The target was the acyl-coenzyme A thioesterase THEM4 from Actinocorallia.

Target sequence: MTTALPPTIRPQDRSFLGEEQVAVRARLAEEVRALIDAVVLTDVPDAEIAEITGQVRALTDRLGAARLGAAPMADTPIDGLIASGMSRQLGNPVTGVLNPVAPPIPFEALPDGSVRSVFTLDEPYEGPPGLVHGGISAAIFDQVLGMTAGMSGVPGFTATLELRYRRPTPLRVPLTLKARITRREGRKCWADGEITTPDGRVTVEATAMFVTPRHLLAEEADEAQEQRTS

Starting nanobody, numbered sequentially along the chain: QVQLVESGGGLVQSGDSLRLSCTASGRTFMIGAMGWYRQAPGKRRELVADILLSGLSNYADSVKGRFTISRDNTKDTVYLQMNSLKPEDTAVYYCNAISGFDFRPYWGKGTQVTVSS

The two are predicted to dock like this:
Amino acid sequence: MTTALPPTIRPQDRSFLGEEQVAVRARLAEEVRALIDAVVLTDVPDAEIAEITGQVRALTDRLGAARLGAAPMADTPIDGLIASGMSRQLGNPVTGVLNPVAPPIPFEALPDGSVRSVFTLDEPYEGPPGLVHGGISAAIFDQVLGMTAGMSGVPGFTATLELRYRRPTPLRVPLTLKARITRREGRKCWADGEITTPDGRVTVEATAMFVTPRHLLAEEADEAQEQRTS
Amino acid sequence: QVQLVESGGGLVQSGDSLRLSCTASGRTFMIGAMGWYRQAPGKRRELVADILLSGLSNYADSVKGRFTISRDNTKDTVYLQMNSLKPEDTAVYYCNAISGFDFRPYWGKGTQVTVSS
């Protein structure tokens, strides 16, 4: 039984990175995020685009000279990793500080186990003109509500995710996400969340239900261990 | 390196009350759920009650209305108030804490509760 692993860890060997290694690599990821924004919005001449394409290909080849078999994880809880919104899954597409696909969404756990995040989304996340793509909002809620459940001690996989799109979610303004756990029944856990604009109006609401796998239940893990030793 | 220290067990008579407490120390990460499990001789260890950081709690059916779980997040301490104790409640009671970081469970060494007729 894989009783000590978070529910999102797969049965693969993964590299675990310390704070300093994460910081070095996070600087690269930030530069690549700036590059992605530039690619989406550039109006430089086509001849420059062709030259830049070659340069980007050379960087890609260089980074690919040595490859991990799976995305790395944070080594241990270092004060501030989770409290700073940093995901242990460094390659996560929503929160991963080492994944340029992620914004990344910061993650602040409050003492009562609720979560608050303030973030701004730019043109790489555009759906309707000037607005955040509704599917991006769904991905953000899936990850943040799931992390809220996990941090509360009830990790699980998404079984349902229901969104209500109340108002358009604008690009390039600070958005606030709040999330909390609202209900538990057996292996099931429900979390609610909302995104608000600076004027306090809700743009998107979400409710998710997560199911804790049996092998992550403390009782199930101990029962297997005890039977083997009795 | 998290350590859980239980207290409050003992021998009591049917109908009596006991209050268990458990304090976590040595943590470098957020403690998510805290709770109590129990194991009677020849029985499986079973959940008695647990409680999330938010105060949201859950109880085994056999203890609902008799037991109350609470926690003090500033002290990383969980309490179990056990009222109207029955001989069937006789067991070793184990404190449990779940890491909010990697979801690993941590266990106390257990405290004996014995309820005589």

All structures and binding outcomes described here were computed by a prediction model, and none was measured.

The first mutant combined D50L and S54Q in the binder's CDR2. Asp50 had formed a salt bridge with target Arg184, and Ser54 a backbone hydrogen bond with target Asp112. Together the replacements hurt predicted binding severely, and no reliable complex emerged. Leucine cannot pair with an arginine's charge, which is a plausible cause, although the glutamine may also have contributed.

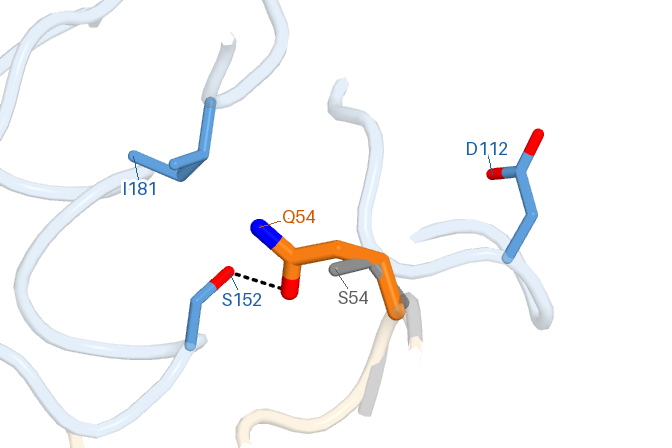
S54Q beside target Asp112, Ser152 and Ile181, with the old side chain in gray, the new one in orange and target residues in blue. These views use one predicted model apiece and draw its polar contacts as dashes; some don't hold up in repeat predictions, and the text doesn't count them.

G100D and D102Y altered CDR3, where Gly100 had grazed target Gly150 and Met151, and Asp102 had lain at the fringe of target Pro6 and Arg88. With both introduced, the nanobody was predicted to be a much weaker binder, without a settled position on the target. An aspartate may have been hard to fit where glycine approached the target helix.

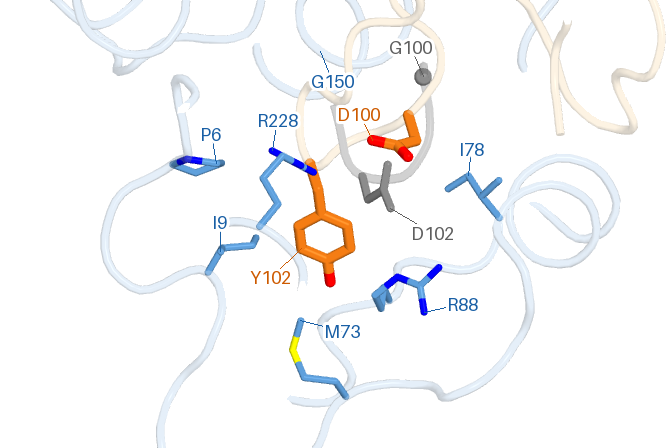
G100D and D102Y among target residues including Pro6, Ile78, Arg88 and Gly150.

L53Y and S99W placed aromatic rings in CDR2 and CDR3. Leu53 had rested against target Gly113, while Ser99 had only brushed target Gly150. In the model, the pair appeared to compromise binding badly and left no credible pose. Both sites faced glycines, where the target's main chain may have left little room for a large ring.

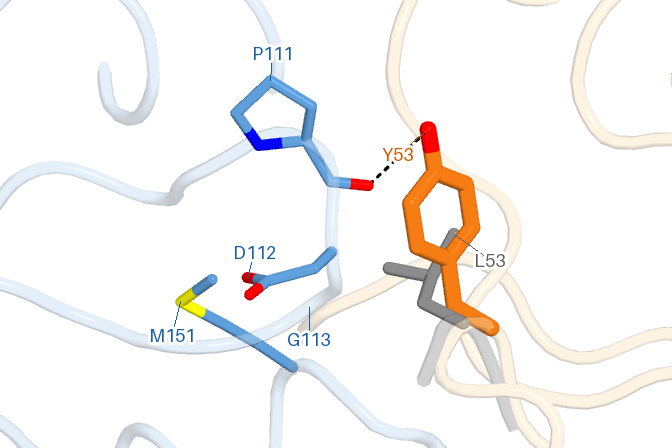
L53Y near target Pro111, Asp112, Gly113 and Met151.

Another mutant carried L56I, N96M and P105Y. Leu56 had lain along the target strand bearing Ile181, Arg183 and Arg184, Asn96 had skimmed target Ala218, and Pro105 had no lasting contact. The predicted outcome was a large loss of affinity, with no dependable complex. Branching close to the backbone at position 56 may have spoiled the fit, or losing the proline may have loosened CDR3.

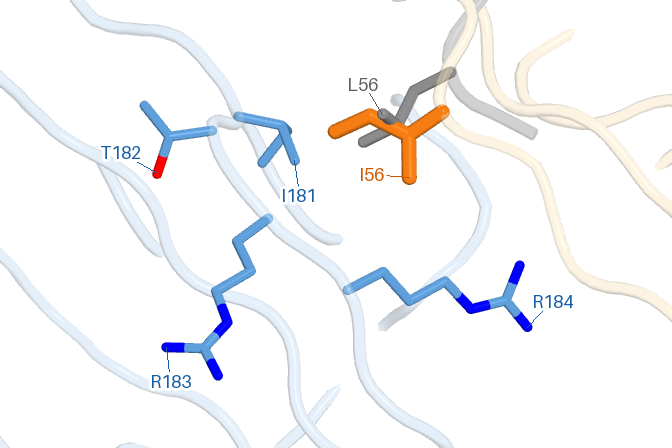
L56I against the target segment from Ile181 to Arg184.

G32L, G100V and F101I were evaluated together. Gly32 in CDR1 had lightly met target Met151, Ser152 and Gly153, Gly100 had lain near the same helix, and Phe101 had pressed against target Thr76, Pro77, Ile82 and Arg88. The combination greatly hurt computed binding, and the nanobody could not be placed with confidence. Crowding at either glycine site or loss of the aromatic ring could have been responsible.

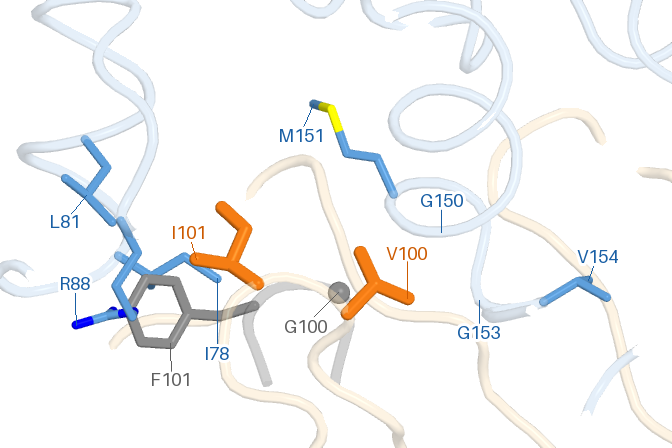
F101I and G100V with target residues including Ile78, Arg88, Gly150 and Met151.

G32Y and G100P changed the same two glycines, this time alongside N58D in CDR2, where asparagine had made marginal contact with target Arg184. These replacements made the nanobody a far weaker binder in the prediction, again with no trustworthy pose. Any attraction between the new aspartate and the arginine was apparently insufficient, perhaps because the loops relied on glycine's small size and backbone freedom.

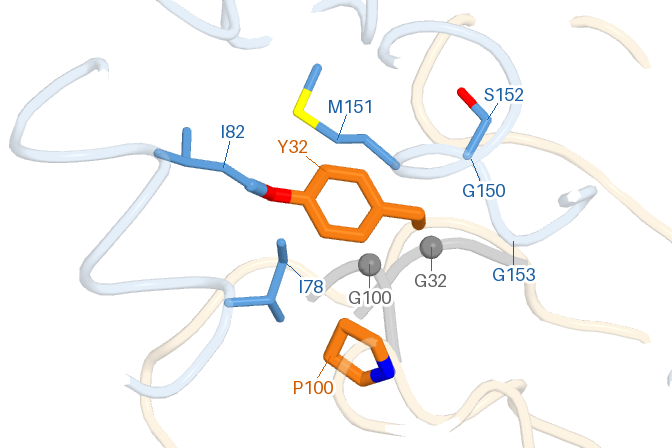
G32Y and G100P near target Ile78, Ile82 and the stretch from Gly150 to Gly153.

L53T alone changed the leucine that lay against target Gly113. It appeared to compromise modelled binding sharply, and no convincing complex formed. Threonine is shorter than leucine and branches next to the backbone, so it may have failed to cover the same surface.

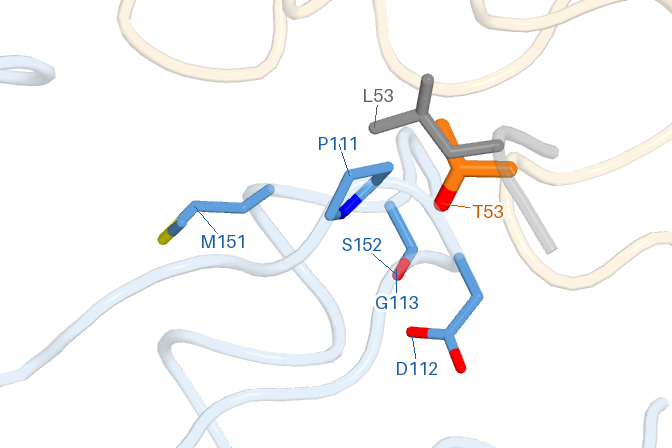
L53T with target Pro111, Asp112, Gly113, Met151 and Ser152.

M30F replaced a CDR1 methionine that had nestled against target Ala109 and Met151. The prediction was a steep loss of affinity, with the binding position left uncertain. Both side chains are hydrophobic, so shape was the likelier problem: methionine can bend into a space that excludes a rigid ring.

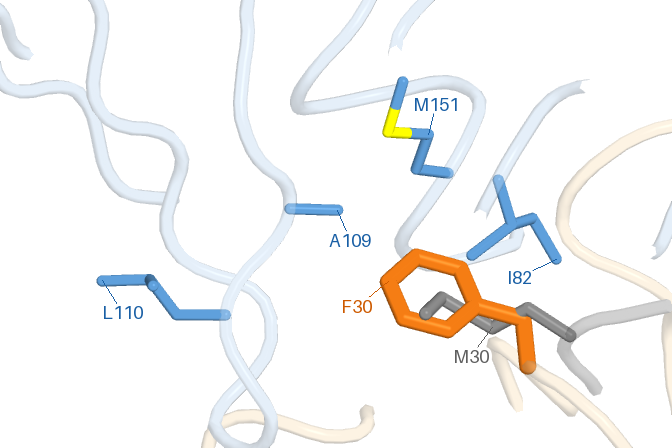
M30F near target Ile82, Ala109, Leu110 and Met151.

G100D was then paired with D102Q, at the two CDR3 sites that had lightly touched target Gly150 and Met151, and Pro6 and Arg88, respectively. This pair also hurt predicted binding severely and gave no reliable pose. Every mutant lacking Gly100 had fared this way, which suggested a need for glycine, although it was never replaced alone.

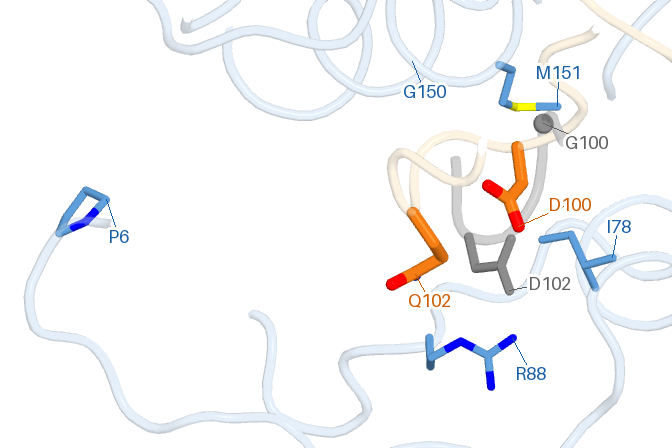
G100D and D102Q with target Pro6, Ile78, Arg88, Gly150 and Met151.

L53K and S54N changed neighbouring CDR2 residues, the leucine against target Gly113 and the serine whose backbone bonded to target Asp112. Once they were introduced, the nanobody was predicted to be a much tighter binder, and this mutant became the working design. Lys53 lay against both Asp112 and Gly113, and Asn54 hydrogen-bonded to the backbone of target Ile181.

The whole pose shifted as well. Binder Arg27 gained a salt bridge with target Asp79, Phe29 settled against that same aspartate, and Leu52 reached target Ile181. Leu52 lost target Val154, and Phe101 left target Thr76 and Arg88. A flexible, positive lysine may have suited the acidic loop better than threonine or tyrosine, while asparagine could anchor CDR2 to the strand, but their contributions could not be separated.

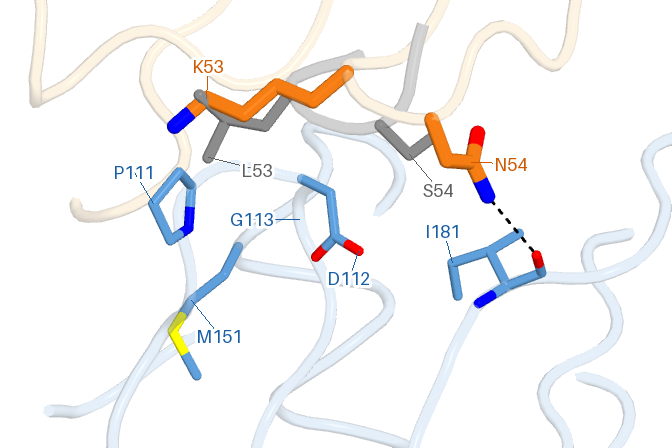
L53K and S54N with target Pro111, Asp112, Gly113, Met151 and Ile181.

S57A, F101Y and F103Y were added to this working design. Ser57 had grazed target Arg184, Phe101 now sat against target Ile78, Ile82 and Met151, and Phe103 covered target Gly150 and Pro155. The three appeared to boost predicted binding and were carried forward. Ala57 and Tyr101 kept their predecessors' contacts, Tyr103 additionally reached target Leu5 and Pro6, and binder Leu52 regained target Val154. The tyrosines probably preserved the aromatic fit while extending it a little, though no single replacement could be credited.

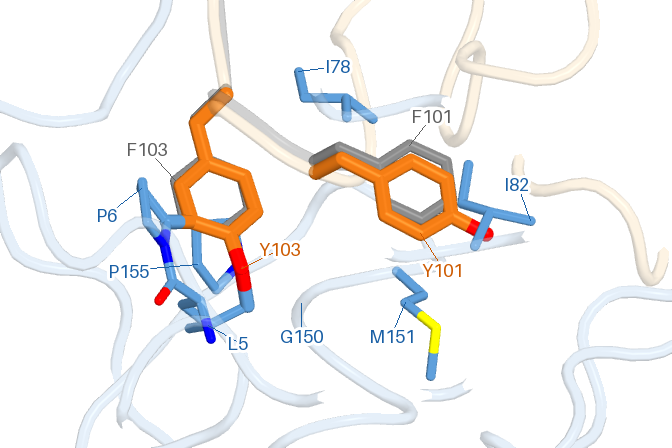
F101Y and F103Y with target Leu5, Pro6, Ile78, Ile82, Gly150, Met151 and Pro155.

N54H replaced the asparagine bonded to the backbone of target Ile181. The computed outcome was a large loss of affinity. Yet His54 kept that bond, made a backbone bond with target Asp112, and leaned on Asp112, Arg180 and Ile181. Elsewhere, binder Tyr37 lost its hydrogen bond to target Glu219, Leu52 lost target Val154, and Asp102 lost target Ile78. The ring may have strained the fit, but the contacts did not clearly explain so large a decline.

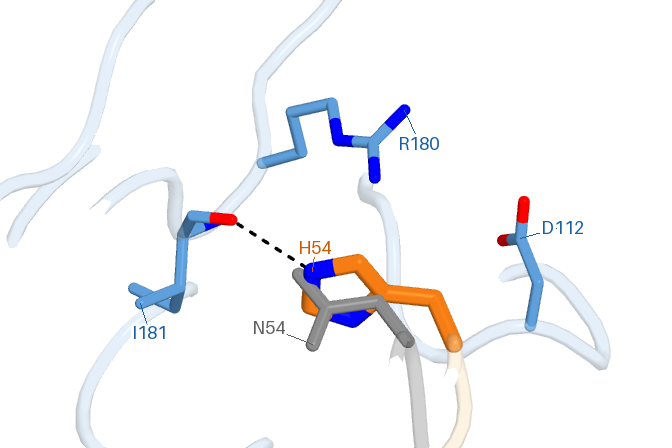
N54H with target Asp112, Arg180 and Ile181.

N54L was combined with N58Q and I98Y. Asn54 had held the backbone of target Ile181, Asn58 had brushed target Arg184 and Gly186, and Ile98 in CDR3 had rested on target Gly153 and Ala218. The set hurt modelled binding greatly and shifted the pose. Leu54 made a backbone bond with target Asp112 but lost the bond to Ile181, and Gln58 remained peripheral. Tyr98 added target Val154 and Pro155 and bonded to the backbone of Ala218, while the binder's Tyr37 lost its bond to Glu219, Leu52 left Val154 and Lys53 left Gly113. The larger ring may have displaced the nanobody, or the missing amide at position 54 may have loosened CDR2.

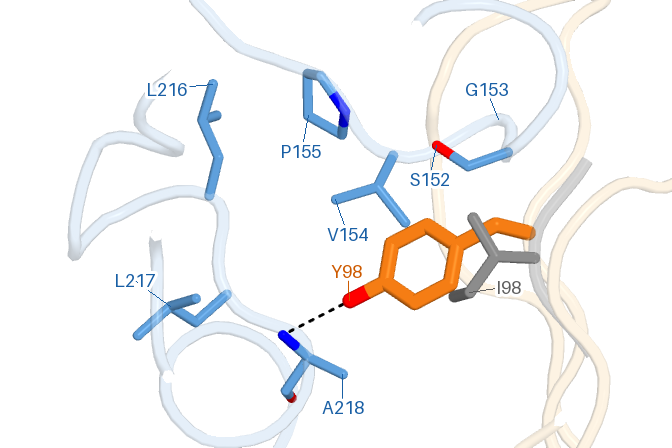
I98Y among target residues including Gly153, Val154, Pro155 and Ala218.

L52V shortened a CDR2 side chain that had touched target Ser152, Val154, Ile181 and Arg184. The resulting nanobody was predicted to be neither a tighter nor a weaker binder, and the working design kept leucine. Valine retained all those partners except Val154, and binder Leu56 gained a backbone hydrogen bond to Arg184, perhaps in compensation. The Tyr37 bond to target Glu219 and the Asp102 contact with target Ile78 also disappeared, so their loss alone was unlikely to explain the N54H result.

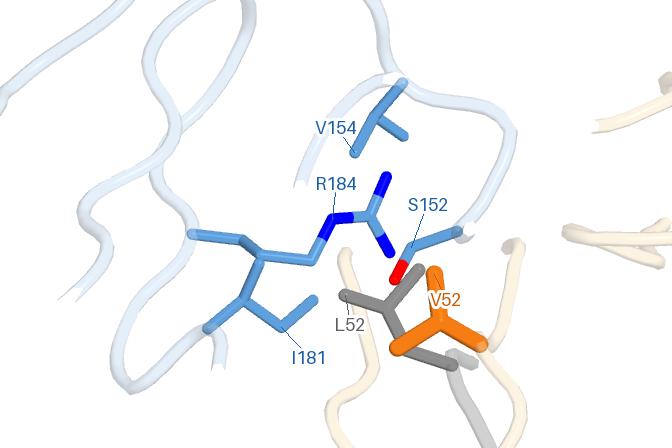
L52V with target Ser152, Val154, Ile181 and Arg184.

A33K lengthened a CDR1 residue whose backbone was hydrogen-bonded to that of target Ser152. It appeared to boost computed binding and joined the working design. Lys33 kept the bond and lay across target Gly153 and Val154. Its charge came close to the similarly charged target Arg184, so the benefit probably came from the hydrocarbon part of the side chain, with the added packing outweighing any repulsion.

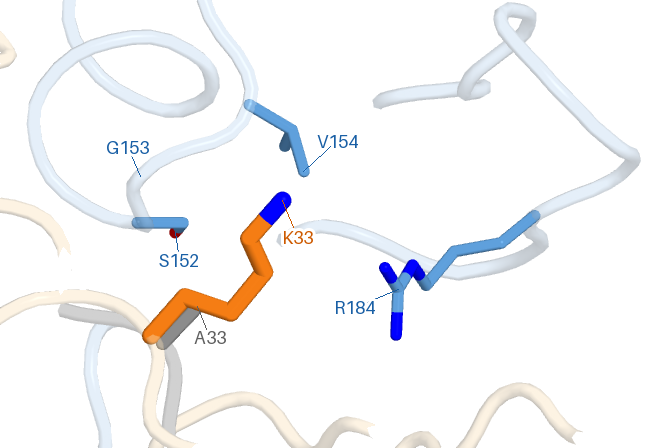
A33K with target Ser152, Gly153, Val154 and Arg184.

N54K and Y103F were then made together. Asn54 had bonded to the backbones of target Asp112 and Ile181, and Tyr103 had covered target Gly150 and Pro155. The predicted outcome was a large loss of affinity, without a reliable complex. Phenylalanine at position 103 had been compatible with earlier poses, so the lysine in place of the anchoring asparagine was the likelier cause.

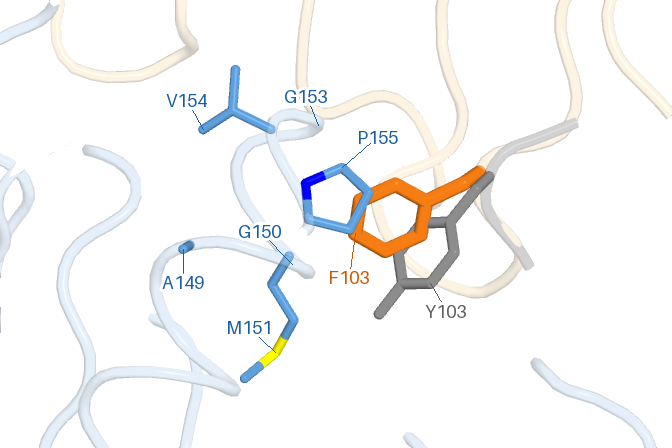
Y103F laid onto the earlier design's pose, with target Ala149, Gly150, Met151, Gly153, Val154 and Pro155.

The best design overall carried A33K, L53K, S54N, S57A, F101Y and F103Y. It had a confidently modelled interface and was predicted to bind far better than the starting nanobody.

Final sequence: QVQLVESGGGLVQSGDSLRLSCTASGRTFMIGKMGWYRQAPGKRRELVADILKNGLANYADSVKGRFTISRDNTKDTVYLQMNSLKPEDTAVYYCNAISGYDYRPYWGKGTQVTVSS

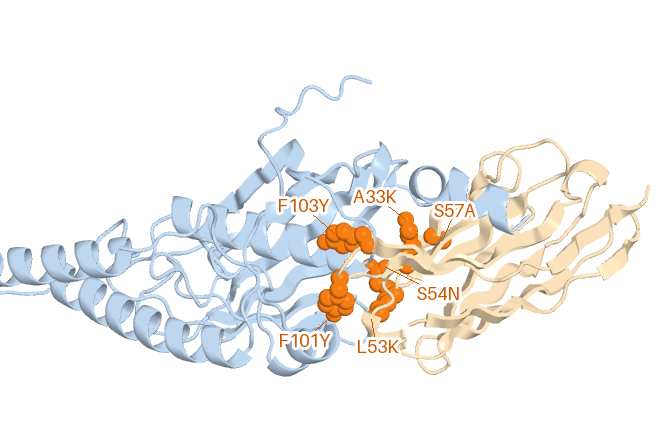
The whole final complex, with the target in pale blue, the binder in pale orange and the side chains that differ from the start as orange spheres.

The predictions favored a binder that closely followed the target from Gly150 to Pro155, with backbone bonds from binder positions 33 and 100, a long side chain at 33, isoleucine at 98 and an aromatic ring at 103. A second ring at binder position 101 covered target Ile78, Ile82 and Met151, while Arg27 paired with target Asp79. In CDR2, the favored arrangement was aspartate at 50 opposite target Arg184, leucine or valine at 52, leucine at 56, and lysine at 53 with asparagine at 54 spanning target Asp112, Gly113 and Ile181.

The clearest replacements to avoid, each damaging alone in the model, were phenylalanine at binder position 30, threonine at 53 and histidine at 54. On weaker evidence from combined mutants, the predictions also favored keeping glycine at 32 and 100, and avoiding large rings at 98 and 99.